The target is a bacterial glutaredoxin-like protein.

Target sequence: MAELTLYKFDTCPFCRKVMAYIDEAWPKDKPIAYRDVRREADAYDELLRIGGMTQVPCLVIDGVPLYESDDIVAWLAAHKDE

Starting binder, an 88-residue minibinder: EITLRDFELFLREVMKEVMKRPSPREAVELFSRAMRNVREAMERNGFSERETRRFKILAFIIVRRFVRKSGSEGAEELAKALFAALAQ

Structure prediction before any mutation:
């Protein structure tokens, strides 16, 4: 399985869309690490380093950033059974 | 030699042809054969498992963008079928 990390902050509406999808539809036995870019001192810097920009939500998949909440949800939906 | 950029450029050309197919079945068949050829070429050229996964993520983005740009009502269903083929 790919290593998955979601960079977000709690009040971001697009982040909420992704997190709601994960809560409702993503298998509970496939972990996604959450990093809050507003509450965690190093998460903002990590996101900038990995993605080259600090836009959230960002799903990092084995070190590769995926932006845009609709693309993220689509990726998750396509890979929930794998 | 062959790099991930070469595979990206190839995929963009493949997607131009995929989007011209009149049926989703023919589009998926063309795409599937092309992605099998890419996978085999990546193995022959010593690409790591990480590099292969990076290509699959880039391919997902490219496919989604081509299909979304078409604006068709069947775009989401075509994208799902192409993503399933990419996963194999």
């Amino acid at each position: 399985m790919a290593e998955l990390t979601l960079y977000k902050f709690d009040t971001c509406p697009f982040c909420r869309k992704v997190m709601a999808y994960i809560d409702e539809a993503w298998p509970k036995d496939k972990p996604i690490a959450y990093r809050d870019v507003r509450r965690e001192a190093d998460a903002y810097d990590e996101l900038l380093r990995i993605g080259g920009m600090t836009q959230v939500p960002c799903l990092v998949i084995d070190g590769v950033p995926l932006y845009e909440s609709d693309d993220i949800v689509a990726w998750l939906a396509a890979h929930k059974d794998e | 030699e062959i790099t991930l950029r070469d595979f990206e450029l190839f995929l963009r050309e493949v997607m131009k042809e995929v989007m011209k197919r009149p049926s989703p079945r023919e589009a998926v068949e063309l795409f599937s054969r092309a992605m099998r050829n890419v996978r085999e070429a990546m193995e022959r050229n010593g690409f790591s498992e990480r590099e292969t996964r990076r290509f699959k993520i880039l391919a997902f983005i490219i496919v989604r963008r081509f299909v979304r740009k078409s604006g068709s009502e069947g775009a989401e269903e075509l994208a799902k079928a192409l993503f399933a083929a990419l996963a194999q």

All structures and outcomes here are computed predictions, and none has been checked by experiment.

The first design carries p.Arg53Leu, in the binder's third helix, and is a far better predicted binder than the start. Arg53 lies against target Asp62 and forms a salt bridge with it, whereas leucine packs against target Val64. A nonpolar contact seems to be worth more here than an ion pair that competes with water. This design becomes the running best.

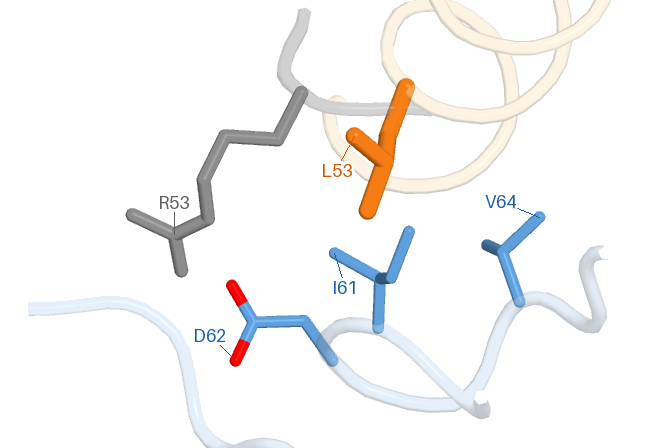
p.Arg53Leu beside target Ile61, Asp62 and Val64, with the old side chain in gray, the new one in orange and target residues in blue. In every panel, a dashed line is a polar contact in that particular model; the description keeps to bonds found in a majority of the models.

With p.Arg50Gln, a turn earlier in that helix, computed binding stays about level. Arg50 hydrogen-bonds to the backbone of target Gly63, while glutamine only grazes target Asp62, Gly63 and Val64. The hydrogen bond appears dispensable, but nothing is gained, so Arg50 stays.

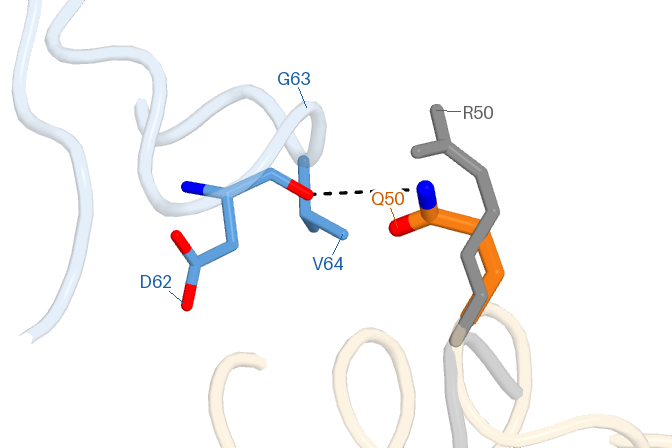
p.Arg50Gln with target Asp62, Gly63 and Val64.

The mutation p.Phe60Lys, also in the third helix, sends computed binding sharply down. Phe60 rests on Ala74, Trp75 and His79 of a target helix, and with lysine the binder has no reliable modelled placement. A flexible, charged side chain is probably a poor match for this largely nonpolar patch.

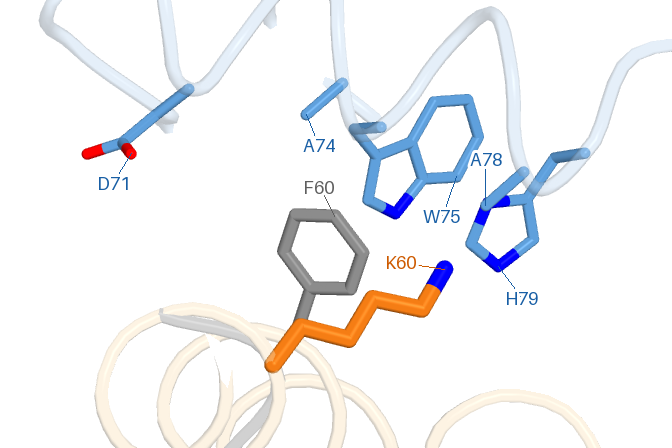
p.Phe60Lys laid onto the earlier design's pose, with target Asp71, Ala74, Trp75, Ala78 and His79.

At the same position, p.Phe60Leu comes out far behind the running best in the prediction, again without a trustworthy complex. Leucine is nonpolar, so hydrophobicity alone does not seem to suffice. The breadth of the aromatic ring may be what lets Phe60 span target Ala74, Trp75 and His79, and it is retained.

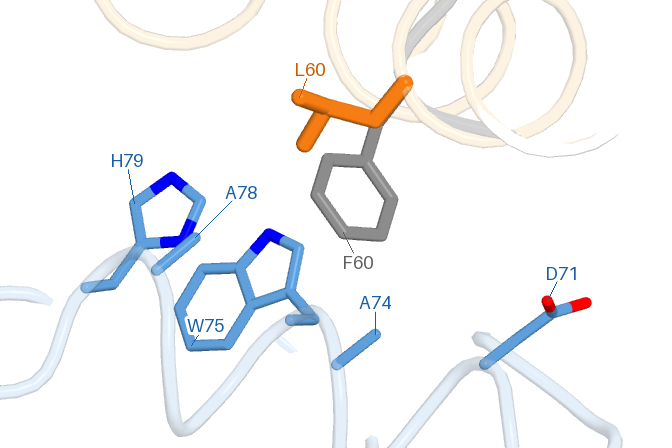
p.Phe60Leu laid onto the earlier design's pose, with target Asp71, Ala74, Trp75, Ala78 and His79.

The design with p.Ile57Phe is a much poorer predicted binder. Ile57, in the third helix, nestles against the target's strand residues Ile61, Val64 and Leu66, while the phenylalanine variant cannot be placed with confidence. A rigid ring is plausibly too bulky for a space that isoleucine already fills.

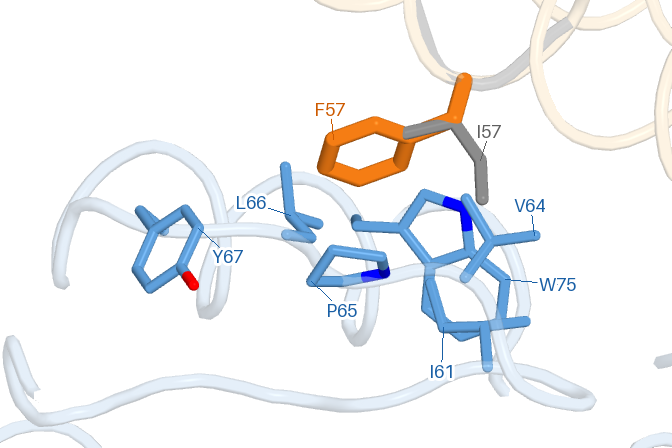
p.Ile57Phe laid onto the earlier design's pose, with target Ile61, Val64, Pro65, Leu66, Tyr67 and Trp75.

Under p.Leu53Tyr, computed binding falls steeply. Leu53 packs against target Val64, but with tyrosine no dependable binding arrangement emerges. The large ring and its polar hydroxyl may be hard to accommodate where a compact aliphatic group fits.

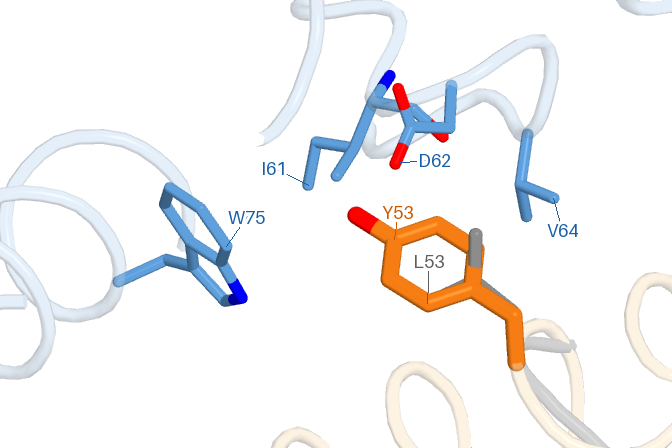
p.Leu53Tyr laid onto the earlier design's pose, with target Ile61, Asp62, Val64 and Trp75.

The mutation p.Leu53Ile gives a poorer predicted binder. Both isomers contact target Val64, so the contacts do not explain the difference. Isoleucine branches closer to the backbone, which may alter the fit or suit the helix less well. Leu53 remains.

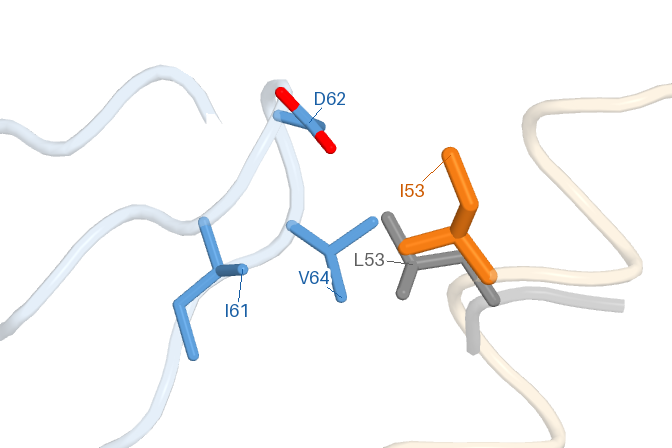
p.Leu53Ile with target Ile61, Asp62 and Val64.

Further along the third helix, p.Arg64Phe comes out far behind in the prediction. The binder's Arg64 forms a salt bridge with target Asp71, hydrogen-bonds to the backbone of target Asp70, and lies against Asp70 and Ala74. Phenylalanine keeps only the Ala74 contact, and a large nonpolar group is probably unwelcome beside these acidic residues.

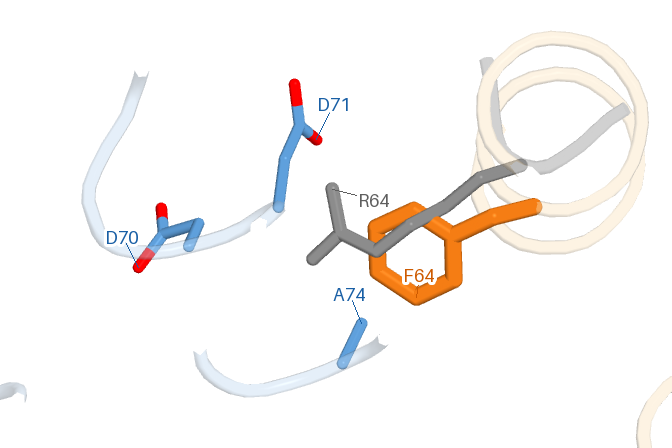
p.Arg64Phe with target Asp70, Asp71 and Ala74.

In the binder's fourth helix, p.Leu86Ile leaves computed binding essentially unchanged. Neither side chain makes lasting contact with the target, which fits a neutral result, and the mutation is not kept.

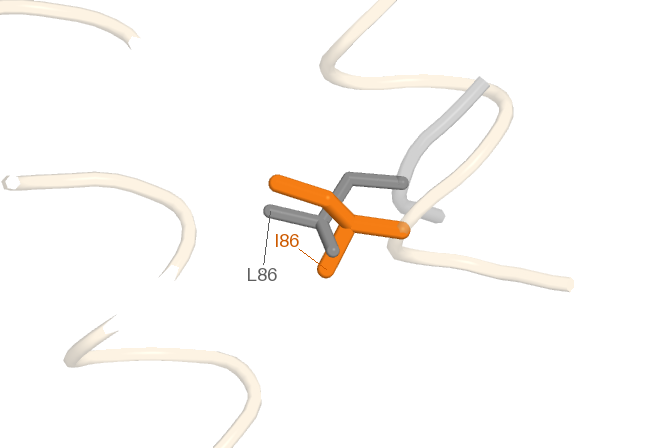
p.Leu86Ile, with no target residue near enough to be drawn.

With p.Arg64His, computed binding goes down. Histidine touches target Ala74 but has none of arginine's interactions with target Asp70 and Asp71, and the binder's Ile57 also loses contact with target Leu66. The setback is smaller than with phenylalanine, perhaps because a polar ring is better tolerated near the aspartates.

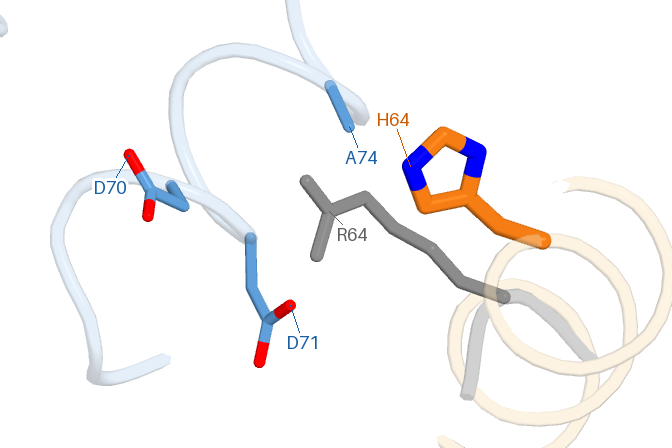
p.Arg64His with target Asp70, Asp71 and Ala74.

The design with p.Met19Val, in the binder's first helix, draws level with the running best in the prediction. Neither methionine nor valine engages the target steadily, and Met19 stays.

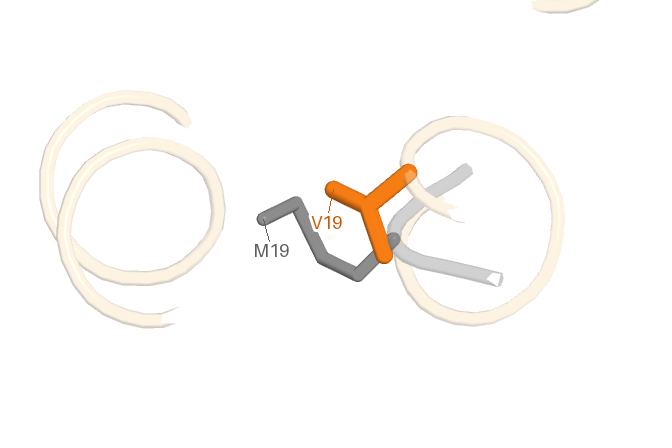
p.Met19Val, with no target residue close enough to show.

Back in the third helix, p.Arg65Met makes a poorer predicted binder. Arg65 forms a salt bridge with target Asp71, whereas methionine finds no steady partner. The binder's Arg64 now packs against Asp71, and its Phe60 loses contact with target His79. The missing charge pair is a likely cause, though these shifts may contribute.

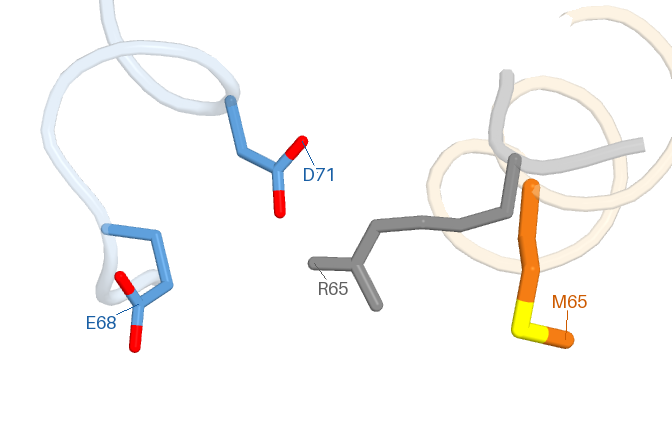
p.Arg65Met with target Glu68 and Asp71.

For p.Arg64Met, computed binding drops a long way. Methionine is long and flexible like arginine, yet it retains only the contact with target Ala74 and offers no polar group to target Asp70 or Asp71. As with phenylalanine, a greasy side chain seems to suit this acidic edge badly.

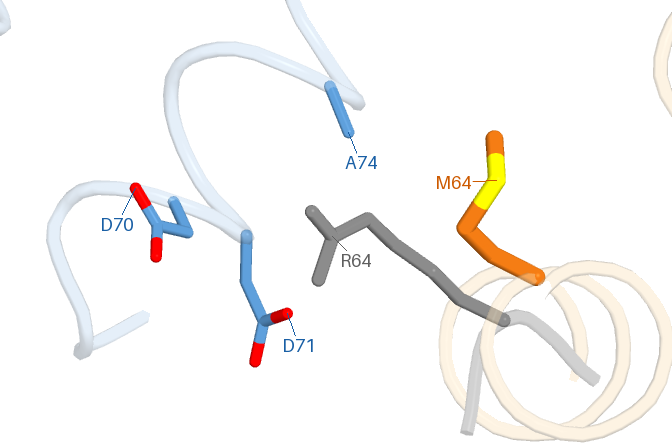
p.Arg64Met with target Asp70, Asp71 and Ala74.

The mutation p.Ile61Val, in the middle of the third helix, comes out ahead in the prediction. The binder's Ile61 packs against target Leu66, while valine, one carbon smaller, contacts target Asp71 instead. The new contact is no obvious chemical advantage, but less bulk may let the helix settle more comfortably. Val61 joins Leu53 in the running best.

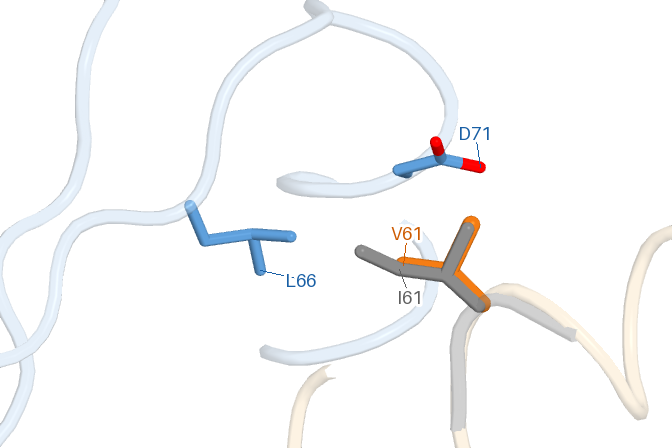
p.Ile61Val with target Leu66 and Asp71.

With p.Lys69Ala, later in the same helix, computed binding holds roughly steady. Neither lysine nor alanine has a persistent target contact, so this charge appears to add little. Lys69 is left in place.

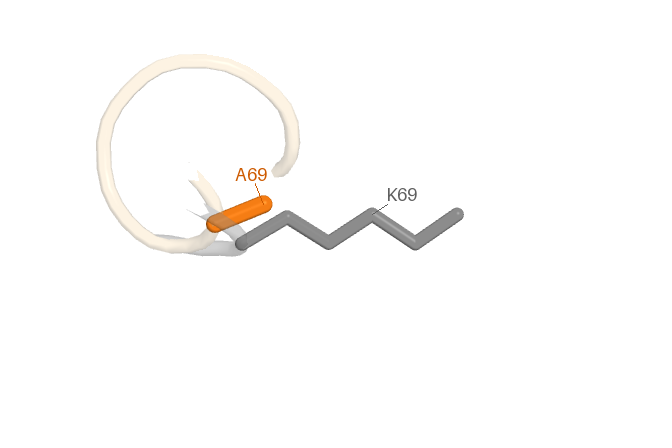
p.Lys69Ala, with no target residue near enough to appear.

The design with p.Arg64Asn is a better predicted binder. In the running best, Arg64 pairs with target Asp71 and packs against target Ala74, whereas asparagine merely brushes Ala74. The contacts do not account for the gain, but the salt bridge is evidently not essential in this design. A small polar side chain may avoid crowding while staying compatible with the acidic surface. Asn64 is carried forward, although it is tried only alongside Val61 and may depend on it.

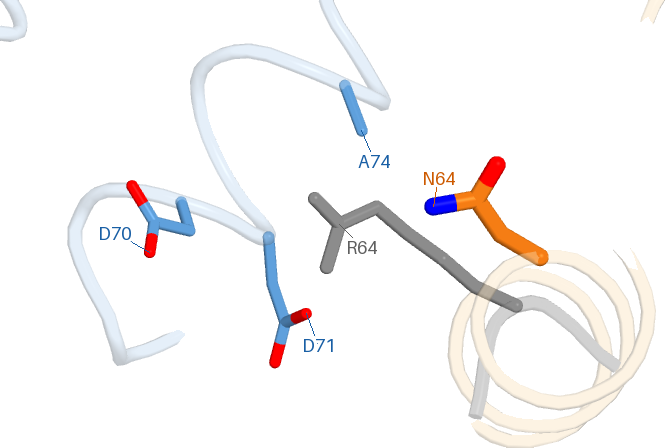
p.Arg64Asn with target Asp70, Asp71 and Ala74.

In the fourth helix, p.Phe83Ala lowers computed binding. Phe83 reaches target Ala78, while alanine makes no steady contact. The ring probably extends the nonpolar interface beside the binder's Phe60, and it may also support the binder's own fold. Phe83 is kept.

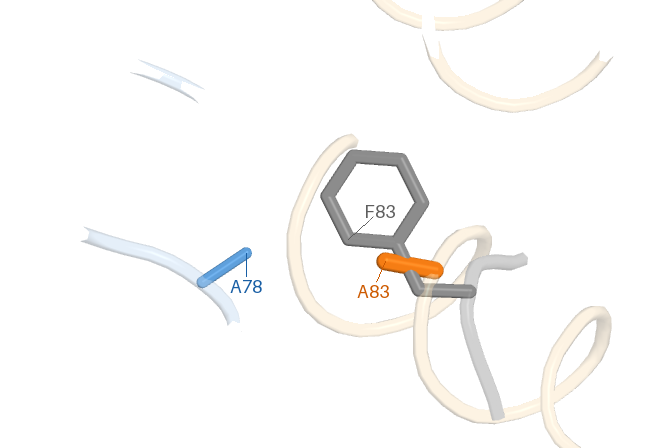
p.Phe83Ala with target Ala78.

Near the binder's C-terminus, p.Ala87Asp makes no real difference to computed binding. Alanine has no stable contact with the target, and aspartate only skims target His79, apparently too lightly to matter. The mutation is not adopted.

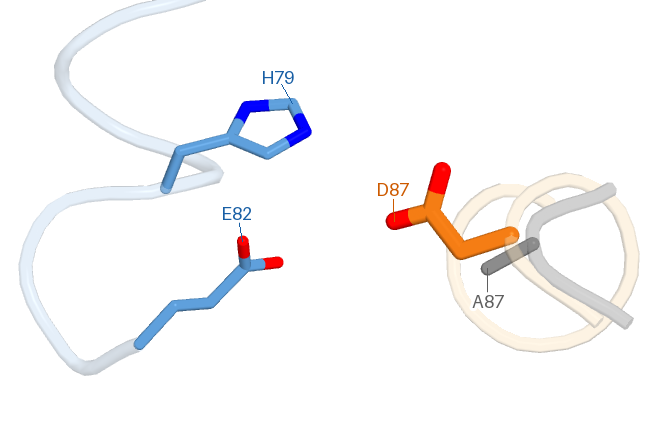
p.Ala87Asp with target His79 and Glu82.

The mutation p.Asn64Leu comes out behind in the prediction. Leucine packs against target Ala74, which asparagine scarcely reaches, so added contact is no guarantee of improvement. Together with the phenylalanine and methionine results, this suggests that nonpolar side chains are a poor choice next to target Asp71. Asn64 stays.

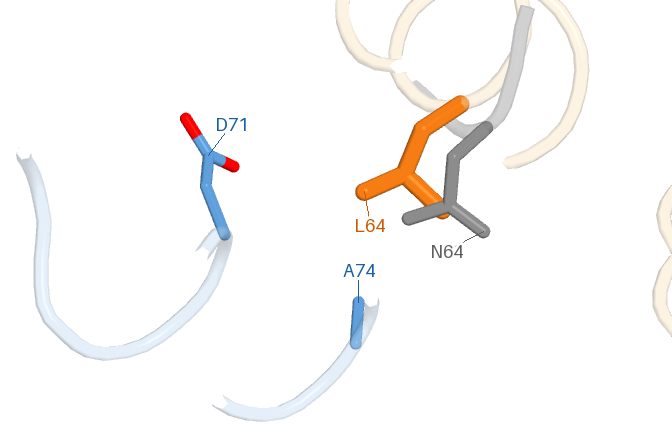
p.Asn64Leu with target Asp71 and Ala74.

The best design overall is p.Arg53Leu/p.Ile61Val/p.Arg64Asn, a far better predicted binder than the start, with a confidently modelled interface.

Final sequence: EITLRDFELFLREVMKEVMKRPSPREAVELFSRAMRNVREAMERNGFSERETLRFKILAFVIVNRFVRKSGSEGAEELAKALFAALAQ

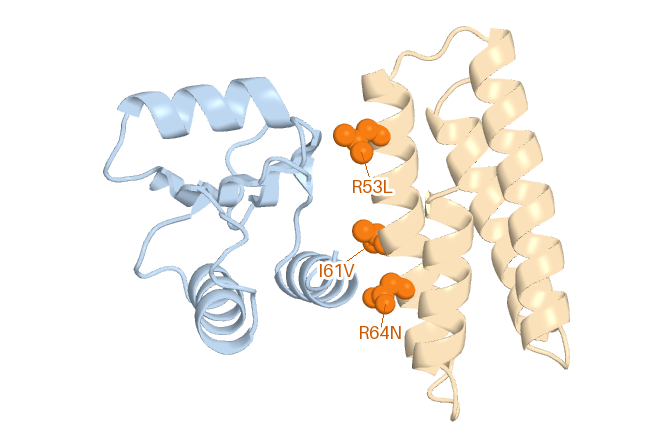
The whole final complex, with the target in pale blue, the binder in pale orange and the side chains that differ from the start as orange spheres.

The predictions favor a binder whose third helix lays closely fitted nonpolar side chains across the target's strand residues and the neighboring helix. On the strand side, they favor leucine at binder position 53, against target Asp62 and Val64, and isoleucine at 57, against target Ile61, Val64 and Leu66. On the helix side, they favor phenylalanine at 60, covering target Ala74, Trp75, Ala78 and His79, with the binder's Phe83 also meeting Ala78. Around target Asp71, the preferred binder residues are a compact valine at 61, a small polar asparagine at 64 and an arginine at 65 to supply the salt bridge. At the rim, the binder's Arg50 reaches target Gly63 but can give way to glutamine, and its Arg54 lies against target Val64 with no alternative tried.

The predictions argue against aromatic rings at binder positions 53 and 57, isoleucine at 53, lysine or leucine at 60, nonpolar side chains or histidine at 64, and removing the charge at 65 or the ring at 83. The mutations tried at binder positions 19, 69, 86 and 87, which have little or no target contact, leave computed binding about where it is.